The target was an anti-anti-sigma factor from Actinophytocola.

Target sequence: MTSTGPEKSSPVTILIDGASGISVTGILDATTLPELNRAVLEFFDRAAGSEIDVLTLDLSTVSACDGAASAAVRHAQSVCADRAMALRVVPSEAVRQVMAPRR

Starting nanobody, numbered sequentially along the chain: QVQLVESGGGSVQAGGSLRLSCVASGDTFSIETMGWFRQAPGKEREGVAALIVFFGTTYYADSVKGRFTVSLDNAKNTVYLQMNSLKPEDTALYYCAAGLYITPRLLVASEYQYWGQGTQVTVSA

Computed backbone of the complex, before any changes:
């Protein structure tokens, strides 16, 4: 996708901080999930050679979500596990509502 | 900032059952993982069972798989360990632990930041 024209607006904003993690603002649903999953992989590409041992997935400014929030955390956990990394998740109120006890 | 209190330990004959409880208080919202560990005299503390709070996903040591079940009542901030078909080899001091991170190895004690005082389980032949 060229960067010379108007950038298509997304209902989600994802920021990668190579020192600490990924911040997500806006809507996290099935339509925005692939963008977040790619950002997780990009974080580790940018962190190659760094001594980072925890990915912080900051979802505190996610304003609306559905089951995609759970899928995103599961994907991040899988990627972290492959790299012997820990994961921390900071939920928003919307994300907390999809967190549920499981048996 | 997190306090953990275990209960439910006791003595039981082989083949019996016990249910351990662990009540968490304080900054419980920061907890990402809960685990059960045990230590027999002269042995290192070993992981028994764990769960990830966000998903409710559970993990077990091979020695207890199929016999023990870990579960969470999130509304009560209480994690349980249901122990069935107990064997004398299960005799140990059982600890509840809480972790602030989802780590690759959930049955490793060094990955946990908060610990309870332990509750004794004794299984007689």
């Amino acid at each position: 996708m060229t960067s010379t024209g108007p950038e298509k607006s997304s209902p989600v904003t994802i920021l990668i901080d190579g020192a600490s993690g990924i911040s997500v603002t806006g809507i996290l649903d099935a339509t925005t999930l692939p963008e977040l999953n790619r950002a997780v992989l990009e974080f580790f590409d940018r962190a190659a050679g760094s001594e980072i041992d925890v990915l912080t997935l900051d979802l505190s400014t996610v304003s609306a979500c559905d089951g995609a929030a759970s899928a995103a955390v599961r994907h991040a956990q899988s990627v972290c596990a492959d790299r012997a990394m820990a994961l921390r998740v900071v939920p928003s109120e919307a994300v907390r509502q999809v967190m549920a006890p499981r048996r | 900032q997190v306090q953990l209190v275990e209960s439910g330990g006791g003595s039981v004959q082989a083949g019996g059952s016990l249910r351990l409880s662990c009540v968490a208080s304080g900054d419980t919202f920061s907890i990402e993982t809960m685990g059960w560990f045990r230590q027999a005299p002269g042995k290192e503390r070993e992981g028994v069972a764990a769960l990830i709070v966000f998903f409710g996903t559970t993990y077990y040591a091979d020695s207890v798989k199929g016999r023990f079940t870990v579960s969470l009542d999130n509304a009560k901030n209480t994690v349980y360990l249901q122990m069935n078909s107990l064997k004398p080899e299960d005799t140990a001091l059982y600890y509840c632990a809480a972790g602030l991170y989802i780590t690759p190895r959930l049955l490793v004690a060094s990955e946990y930041q908060y610990w309870g005082q332990g509750t004794q389980v004794t299984v007689s032949a």

All structures and binding changes described here were predicted by computer, not measured in the lab.

The first mutant put valine in place of Tyr101 and lysine in place of Pro104, both in the nanobody's CDR3. Of the two designs, the predicted better binder was the mutant, which was carried forward. Tyrosine had rested against the target's strand residues Val54, Ala86 and Arg88, and the smaller valine kept the first two. Lysine traded proline's contacts with target Ala84 and Met85 for one with Ala81. A compact side chain may have suited the strand surface, but neither edit was tested alone.

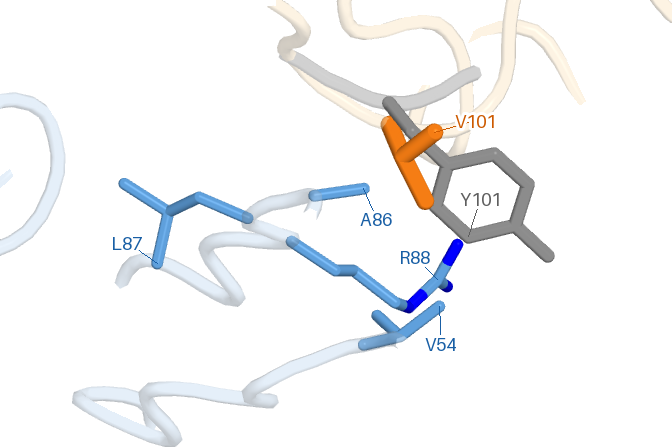
Valine in place of Tyr101 near target Val54, Ala86, Leu87 and Arg88, with the old side chain gray, the new one orange and target residues blue. Each close-up shows one of several predicted models, with close polar atoms joined by dashes; the discussion ignores those that don't recur across predictions.

The second mutant had aspartate in place of Phe29 in CDR1 and tyrosine in place of Val101. Versus the best design so far, it was predicted to bind far worse. Phe29 had lain against target Arg96, and Val101 against target Val54 and Ala86. The mutant could not be placed reliably on the target, so its new contacts were unknown and neither edit could be singled out.

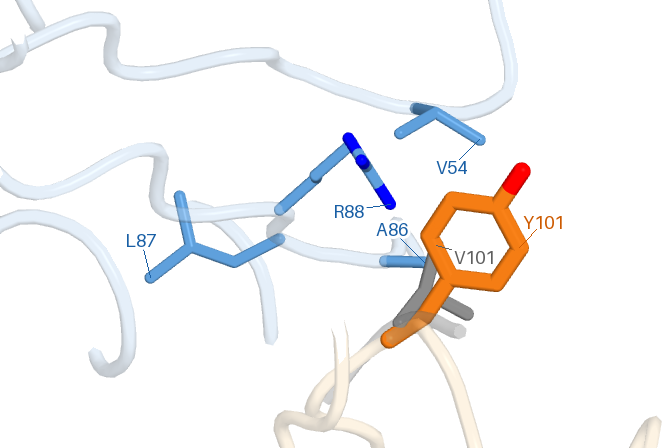
Tyrosine in place of Val101, with target Val54, Ala86, Leu87 and Arg88.

With isoleucine in place of Phe55 in CDR2, interaction with the target was predicted to be disfavoured. Isoleucine still met Val73 and Arg74 on a target helix, and its backbone gained a hydrogen bond to Arg74, but the binder's Ile102 lost contact with target Gln77. A side chain that branches next to the backbone may have sat awkwardly against this helix.

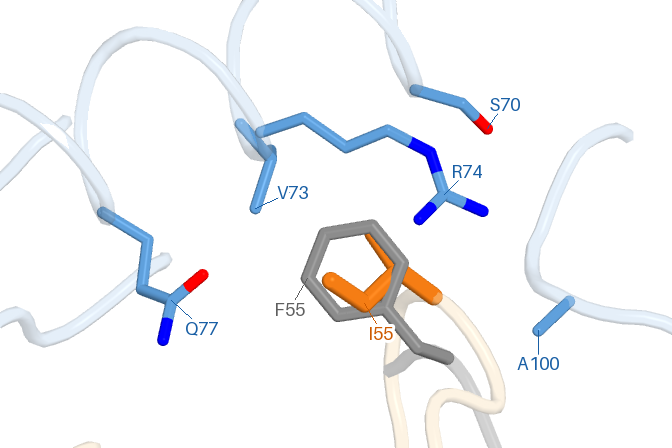
Isoleucine in place of Phe55, with target Ser70, Val73, Arg74 and Gln77.

A mutant with phenylalanine in place of Glu32, valine in place of Phe54 and methionine in place of Thr103 was set against the best design so far, and its modelled binding was far inferior. Glu32 had touched target Arg88 and hydrogen-bonded to the backbone of Val89. Phe54 had filled a hydrophobic patch of target Val73, Val89, Val95 and Met99, while Thr103 only grazed Ala86. No reliable complex emerged. Phenylalanine's side chain cannot make that hydrogen bond and valine has a short reach, so either could have contributed.

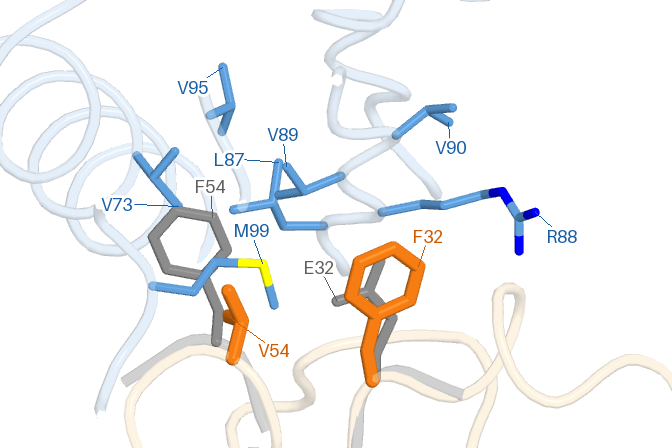
Valine in place of Phe54 and phenylalanine in place of Glu32, laid onto the earlier design's pose near target Val73, Arg88, Val89, Val95 and Met99.

Glutamate in place of Phe29, together with alanine in place of Val53, greatly reduced predicted affinity. The ring at 29 had leaned on target Arg96, and Val53 had only brushed target Met99 and Ala100. Glutamate could in principle pair with arginine, but the mutant's position was too uncertain to show this or to separate the edits.

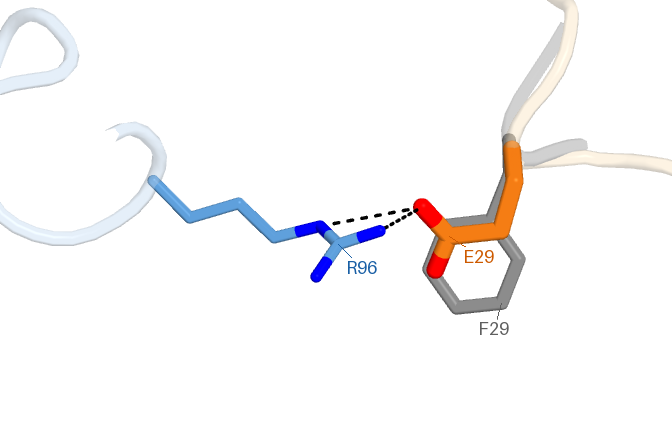
Glutamate in place of Phe29, with target Arg96.

Next came proline in place of Leu100 and tyrosine in place of Val101, and computed binding deteriorated sharply. Leu100 had made only slight contact with target Arg88, beside Val101 on target Val54 and Ala86. No dependable binding mode was found. Proline may have distorted CDR3, although both mutants that restored Tyr101 had now fared badly.

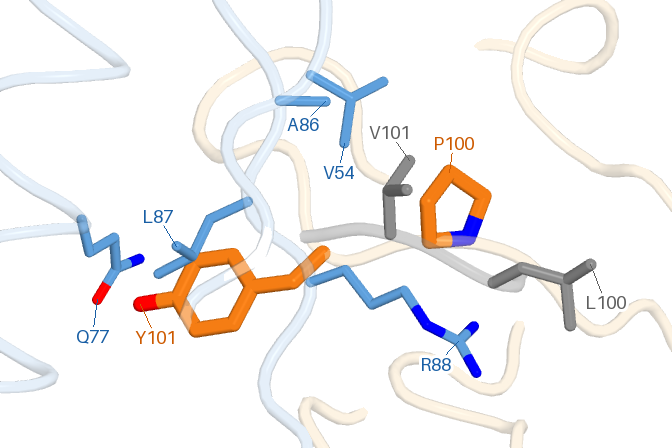
Tyrosine in place of Val101 and proline in place of Leu100, laid onto the earlier design's pose near target Val54, Ala86, Leu87 and Arg88.

The seventh mutant carried isoleucine in place of Phe29 and proline in place of Phe55. Of the two designs, the best so far was by a wide margin the better predicted binder. The edits removed the rings that had met target Arg96 at one site and Val73 and Arg74 at the other, and the mutant had no convincing placement. Proline's restricted backbone might have bent CDR2, but that edit was not isolated.

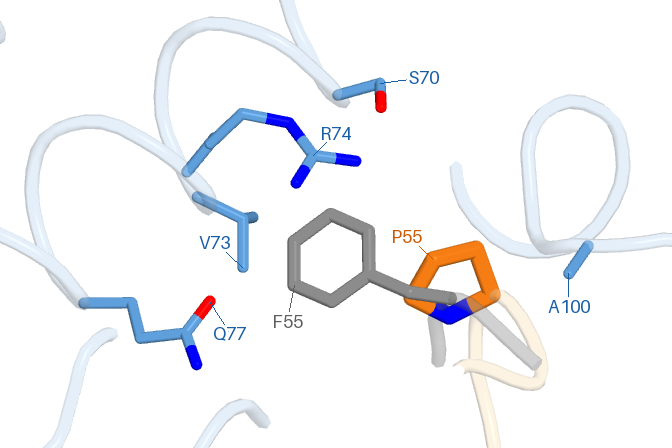
Proline in place of Phe55, laid onto the earlier design's pose near target Ser70, Val73, Arg74 and Gln77.

Threonine in place of Val53 was predicted to bind far worse than the best design so far. This single edit exchanged a methyl group for a hydroxyl, yet left no trustworthy model of the complex. Valine's faint contacts with target Met99 and Ala100 did not explain so large an effect.

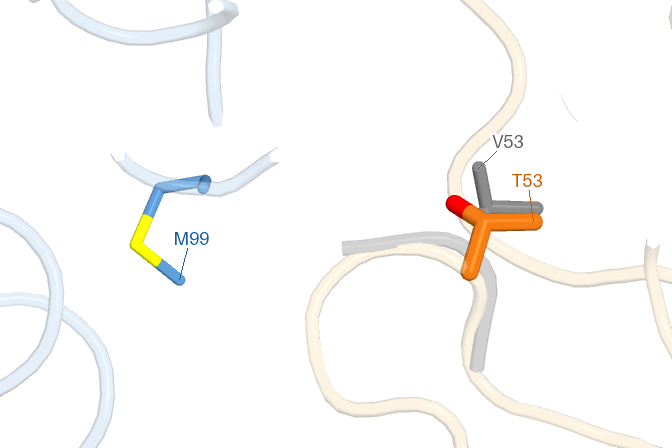
Threonine in place of Val53, with target Met99.

With leucine in place of Phe54 and proline in place of Ile102, the modelled interaction was strongly disfavoured. Phe54 had occupied the hydrophobic patch around target Val89 and Met99. Ile102 had pressed against target Gln77 and Leu87 and shared a backbone hydrogen bond with Leu87. The new contacts could not be established, but proline lacks an amide hydrogen and could plausibly have disrupted this pairing with the target strand.

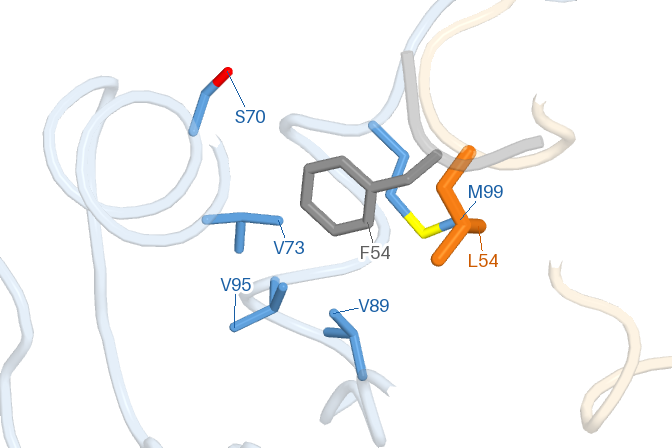
Leucine in place of Phe54, laid onto the earlier design's pose near target Val73, Val89, Val95 and Met99.

The tenth mutant combined tyrosine in place of Ser30, isoleucine in place of Glu32, aspartate in place of Val53 and tryptophan in place of Phe54. Set against the best design so far, its predicted binding was inferior. The nanobody shifted on the target. Tyr30 met target Pro91 instead of hydrogen-bonding to Arg88, Ile32 lost the hydrogen bond to Val89, and Asp53 just reached Arg96. Tryptophan remained on the hydrophobic patch, exchanging Val95 for Pro91. New contacts elsewhere, including a backbone hydrogen bond from binder Phe29 to target Arg96, apparently did not make up for the losses.

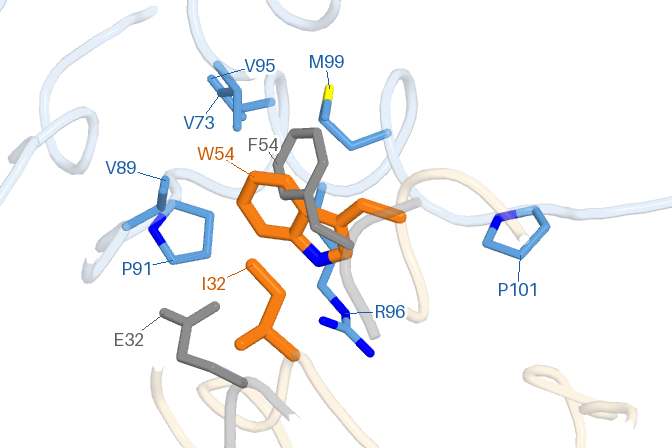
Tryptophan in place of Phe54 and isoleucine in place of Glu32, with target Val73, Val89, Pro91, Val95 and Met99.

Leucine in place of Phe55 enhanced predicted affinity, and this mutant became the best design so far. Leucine kept the contacts with target Val73 and Arg74 and added Ser70, while the binder's Tyr59 gained a hydrogen bond to target Gln77. Leucine and isoleucine are isomers, so their opposite outcomes suggested that shape mattered here, with branching farther from the backbone fitting the helix better.

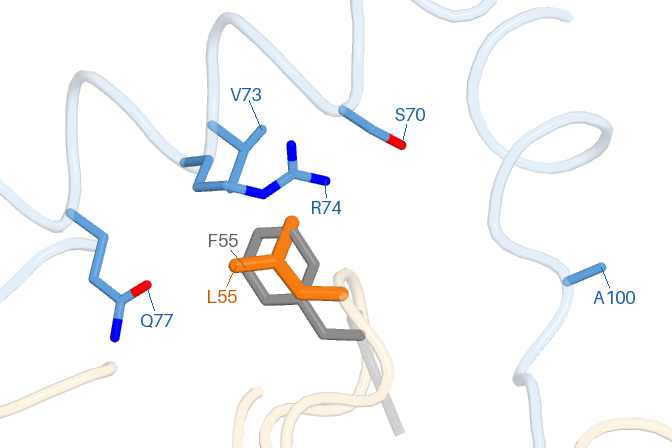
Leucine in place of Phe55, with target Ser70, Val73, Arg74 and Gln77.

The following mutant had leucine in place of Phe54 and proline in place of Lys104. Computed binding improved, and both edits were kept. Leucine held on to target Val73, Val89 and Met99, giving up Val95. Lysine had by now only skimmed target Ala81, whereas proline nestled against Ala81, Ala84 and Met85, a nonpolar surface suited to its ring. Since Leu54 was acceptable here, suspicion for the ninth mutant fell more heavily on Pro102.

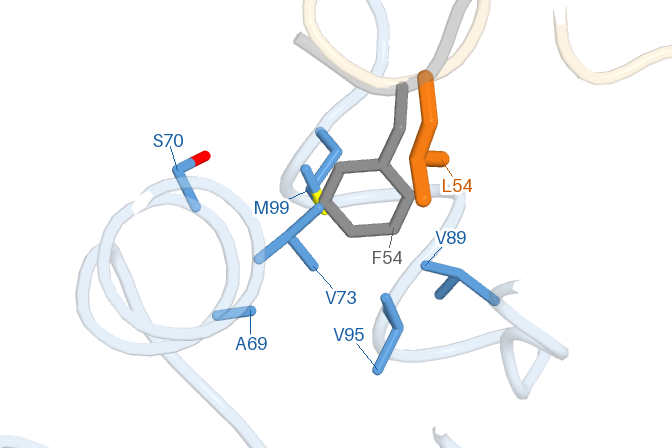
Leucine in place of Phe54, with target Val73, Val89, Val95 and Met99.

Between the best design so far and a mutant with proline in place of Thr57 and alanine in place of Pro104, the former was much the better predicted binder. Position 57 had no lasting target contact before or after. Alanine lost all of proline's contacts with target Ala81, Ala84 and Met85, and binder Leu54 came away from target Val73. Alanine was probably too small, though Pro57 could also have altered CDR2.

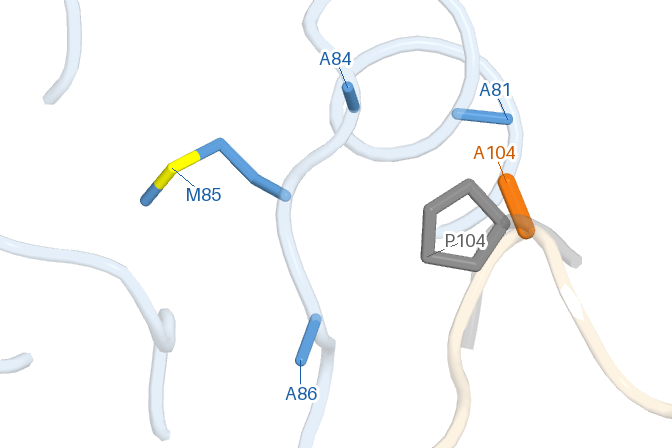
Alanine in place of Pro104, with target Ala81, Ala84, Met85 and Ala86.

A mutant with glutamine in place of Glu32, arginine in place of Leu54 and tyrosine in place of Leu55 was expected to bind far worse than the best design so far. Glu32 had bonded to the backbone of target Val89, and the leucines had covered target Val73, Arg74, Val89 and Met99. The mutant found no credible position. Pushing arginine's charge into a hydrophobic patch was a likely cause, though not a separately tested one.

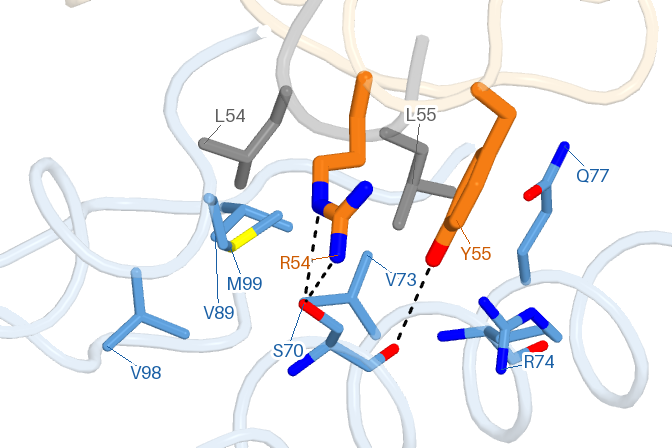
Tyrosine in place of Leu55 and arginine in place of Leu54, with target Val73, Arg74, Val89 and Met99.

With isoleucine in place of Thr28, asparagine in place of Glu32 and alanine in place of Gly99, interaction was predicted to be favoured, and all three edits were carried forward. Asparagine preserved the hydrogen bond to the backbone of target Val89, so that bond did not require a charge. Binder positions 28 and 99 stayed clear of the target, and Leu54 lost its contact with target Val73. The contacts did not account for the gain.

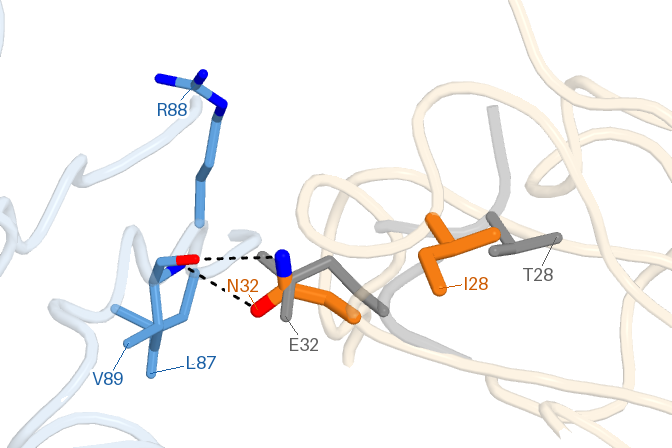
Asparagine in place of Glu32 and isoleucine in place of Thr28, with target Leu87, Arg88 and Val89.

The sixteenth mutant brought aspartate in place of Phe29, phenylalanine in place of Arg105, aspartate in place of Val108 and aspartate in place of Gln113. Its modelled binding was superior, and it became the best design so far. Asp29 stayed against target Arg96 and formed salt bridges with both Arg96 and Arg102, which a phenyl ring cannot do. Binder Asn32 settled against target Val89, and the framework's Asn74 reached target Ala100 and Arg102. Phe105 only grazed target Ala84, while positions 108 and 113 made no steady contact. Asp29 had fared badly in the second mutant, so its value probably depended on the accompanying residues.

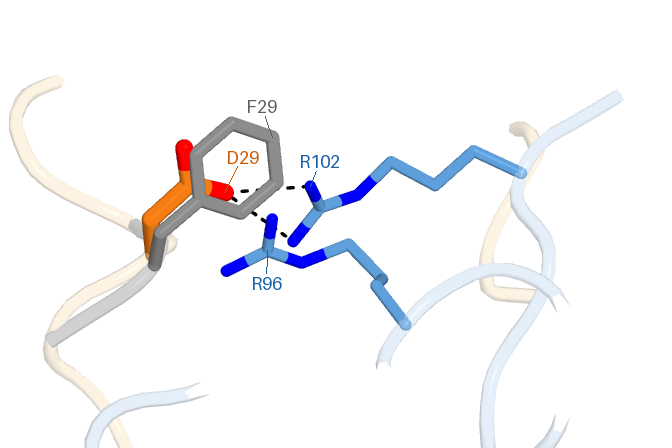
Aspartate in place of Phe29, with target Arg96 and Arg102.

Arginine in place of Phe105, with valine in place of Asp108, was roughly neutral for predicted affinity, and the best design so far was retained. Neither restored residue held a target contact. The slight touch on target Ala84 disappeared, as did binder Pro104's contact with Ala81. Undoing these edits at little cost pointed to Asp29 or Asp113 for the preceding gain, and the salt bridges made Asp29 the likelier source.

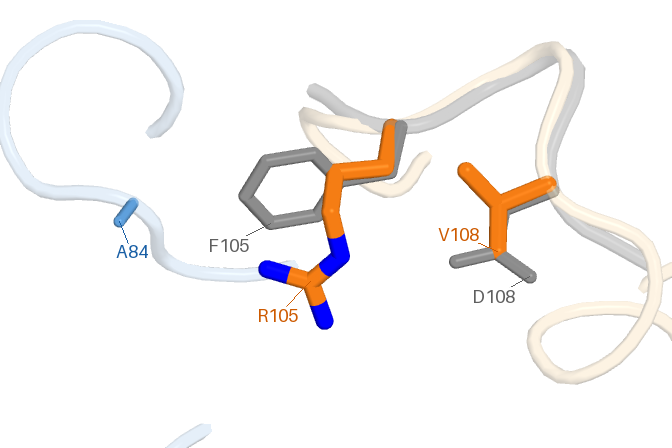
Arginine in place of Phe105 and valine in place of Asp108, with target Ala84.

With aspartate in place of Leu54 and isoleucine in place of Phe105, computed binding deteriorated greatly. Leucine had covered target Val89, Pro91 and Met99, but aspartate kept only Met99, and Ile105 did not reach the target. Binder Leu55 gained target Ser70, but Asp29 lost its salt bridge to target Arg102, and Asn74 lost its contacts. Because position 105 had just tolerated a change, the charge on the hydrophobic patch was the more probable cause.

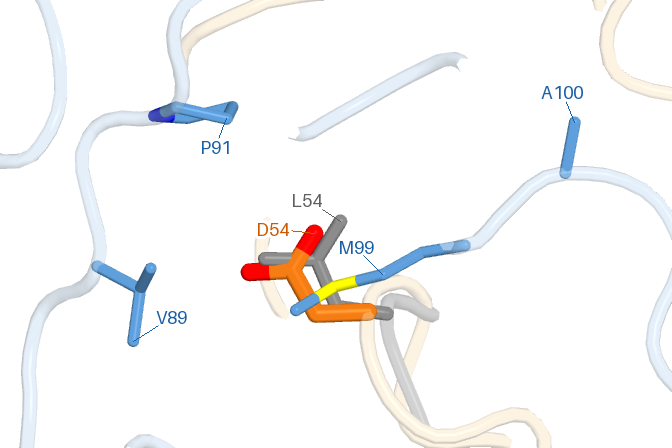
Aspartate in place of Leu54, with target Val89, Pro91, Met99 and Ala100.

Another mutant had isoleucine in place of Asp29, phenylalanine in place of Tyr59, leucine in place of Pro104 and methionine in place of Phe105. Of the two designs, the best so far was the far better predicted binder. Isoleucine touched target Pro91 and Arg96 but could form no salt bridges, and removing Tyr59's hydroxyl ended the hydrogen bond to target Gln77. Leu104 exchanged target Ala81 for Met85 while keeping Ala84, and Met105 made no lasting contact. The lost polar interactions offered a plausible explanation, although the edits were not separated.

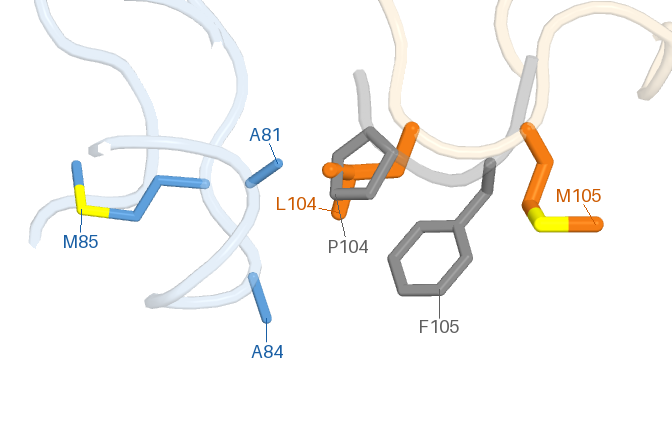
Leucine in place of Pro104 and methionine in place of Phe105, with target Ala81, Ala84 and Met85.

The overall best was the sixteenth mutant, which gave a confidently modelled complex and was predicted to bind far better than the starting nanobody. It differed from the start by Ile28, Asp29, Asn32, Leu54, Leu55, Ala99, Val101, Phe105, Asp108 and Asp113.

Final sequence: QVQLVESGGGSVQAGGSLRLSCVASGDIDSINTMGWFRQAPGKEREGVAALIVLLGTTYYADSVKGRFTVSLDNAKNTVYLQMNSLKPEDTALYYCAAALVITPFLLDASEYDYWGQGTQVTVSA

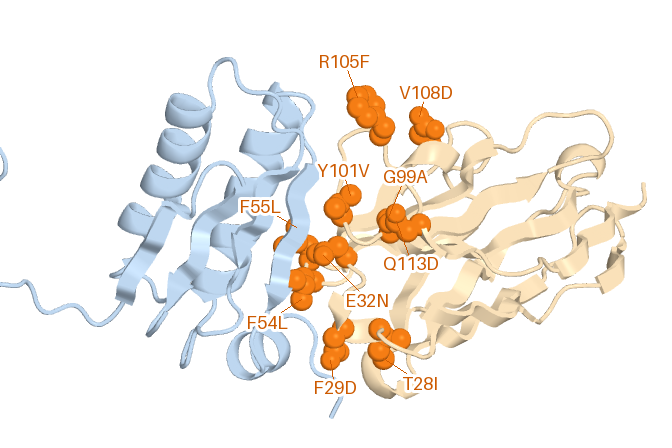
The whole final complex, with the target pale blue, the binder pale orange and side chains that differ from the start shown as orange spheres.

For this target, the predictions favoured a hydrophobic centre with well-placed polar contacts around it. In CDR2, they favoured leucine at 54 on the target's Val89, Pro91 and Met99, and leucine at 55 against its Val73 and Arg74. In CDR3, they favoured a compact valine at 101 along the target strand from Ala86 to Arg88, isoleucine at 102 with its backbone bonded to target Leu87, and proline at 104 against target Ala81 and Ala84. The preferred polar groups were aspartate at 29 for target Arg96 and Arg102, asparagine at 32 for the backbone of target Val89, and tyrosine at 59 for target Gln77, with the framework's Asn74 and Asn77 also meeting target Arg102.

On the evidence of single edits, the predictions argued against threonine at binder position 53 and isoleucine at 55. Less directly, from combined edits, they argued against a charge at 54, a side chain at 32 unable to hydrogen-bond, a return to tyrosine at 101, alanine at 104, and new prolines at 55, 57, 100 or 102.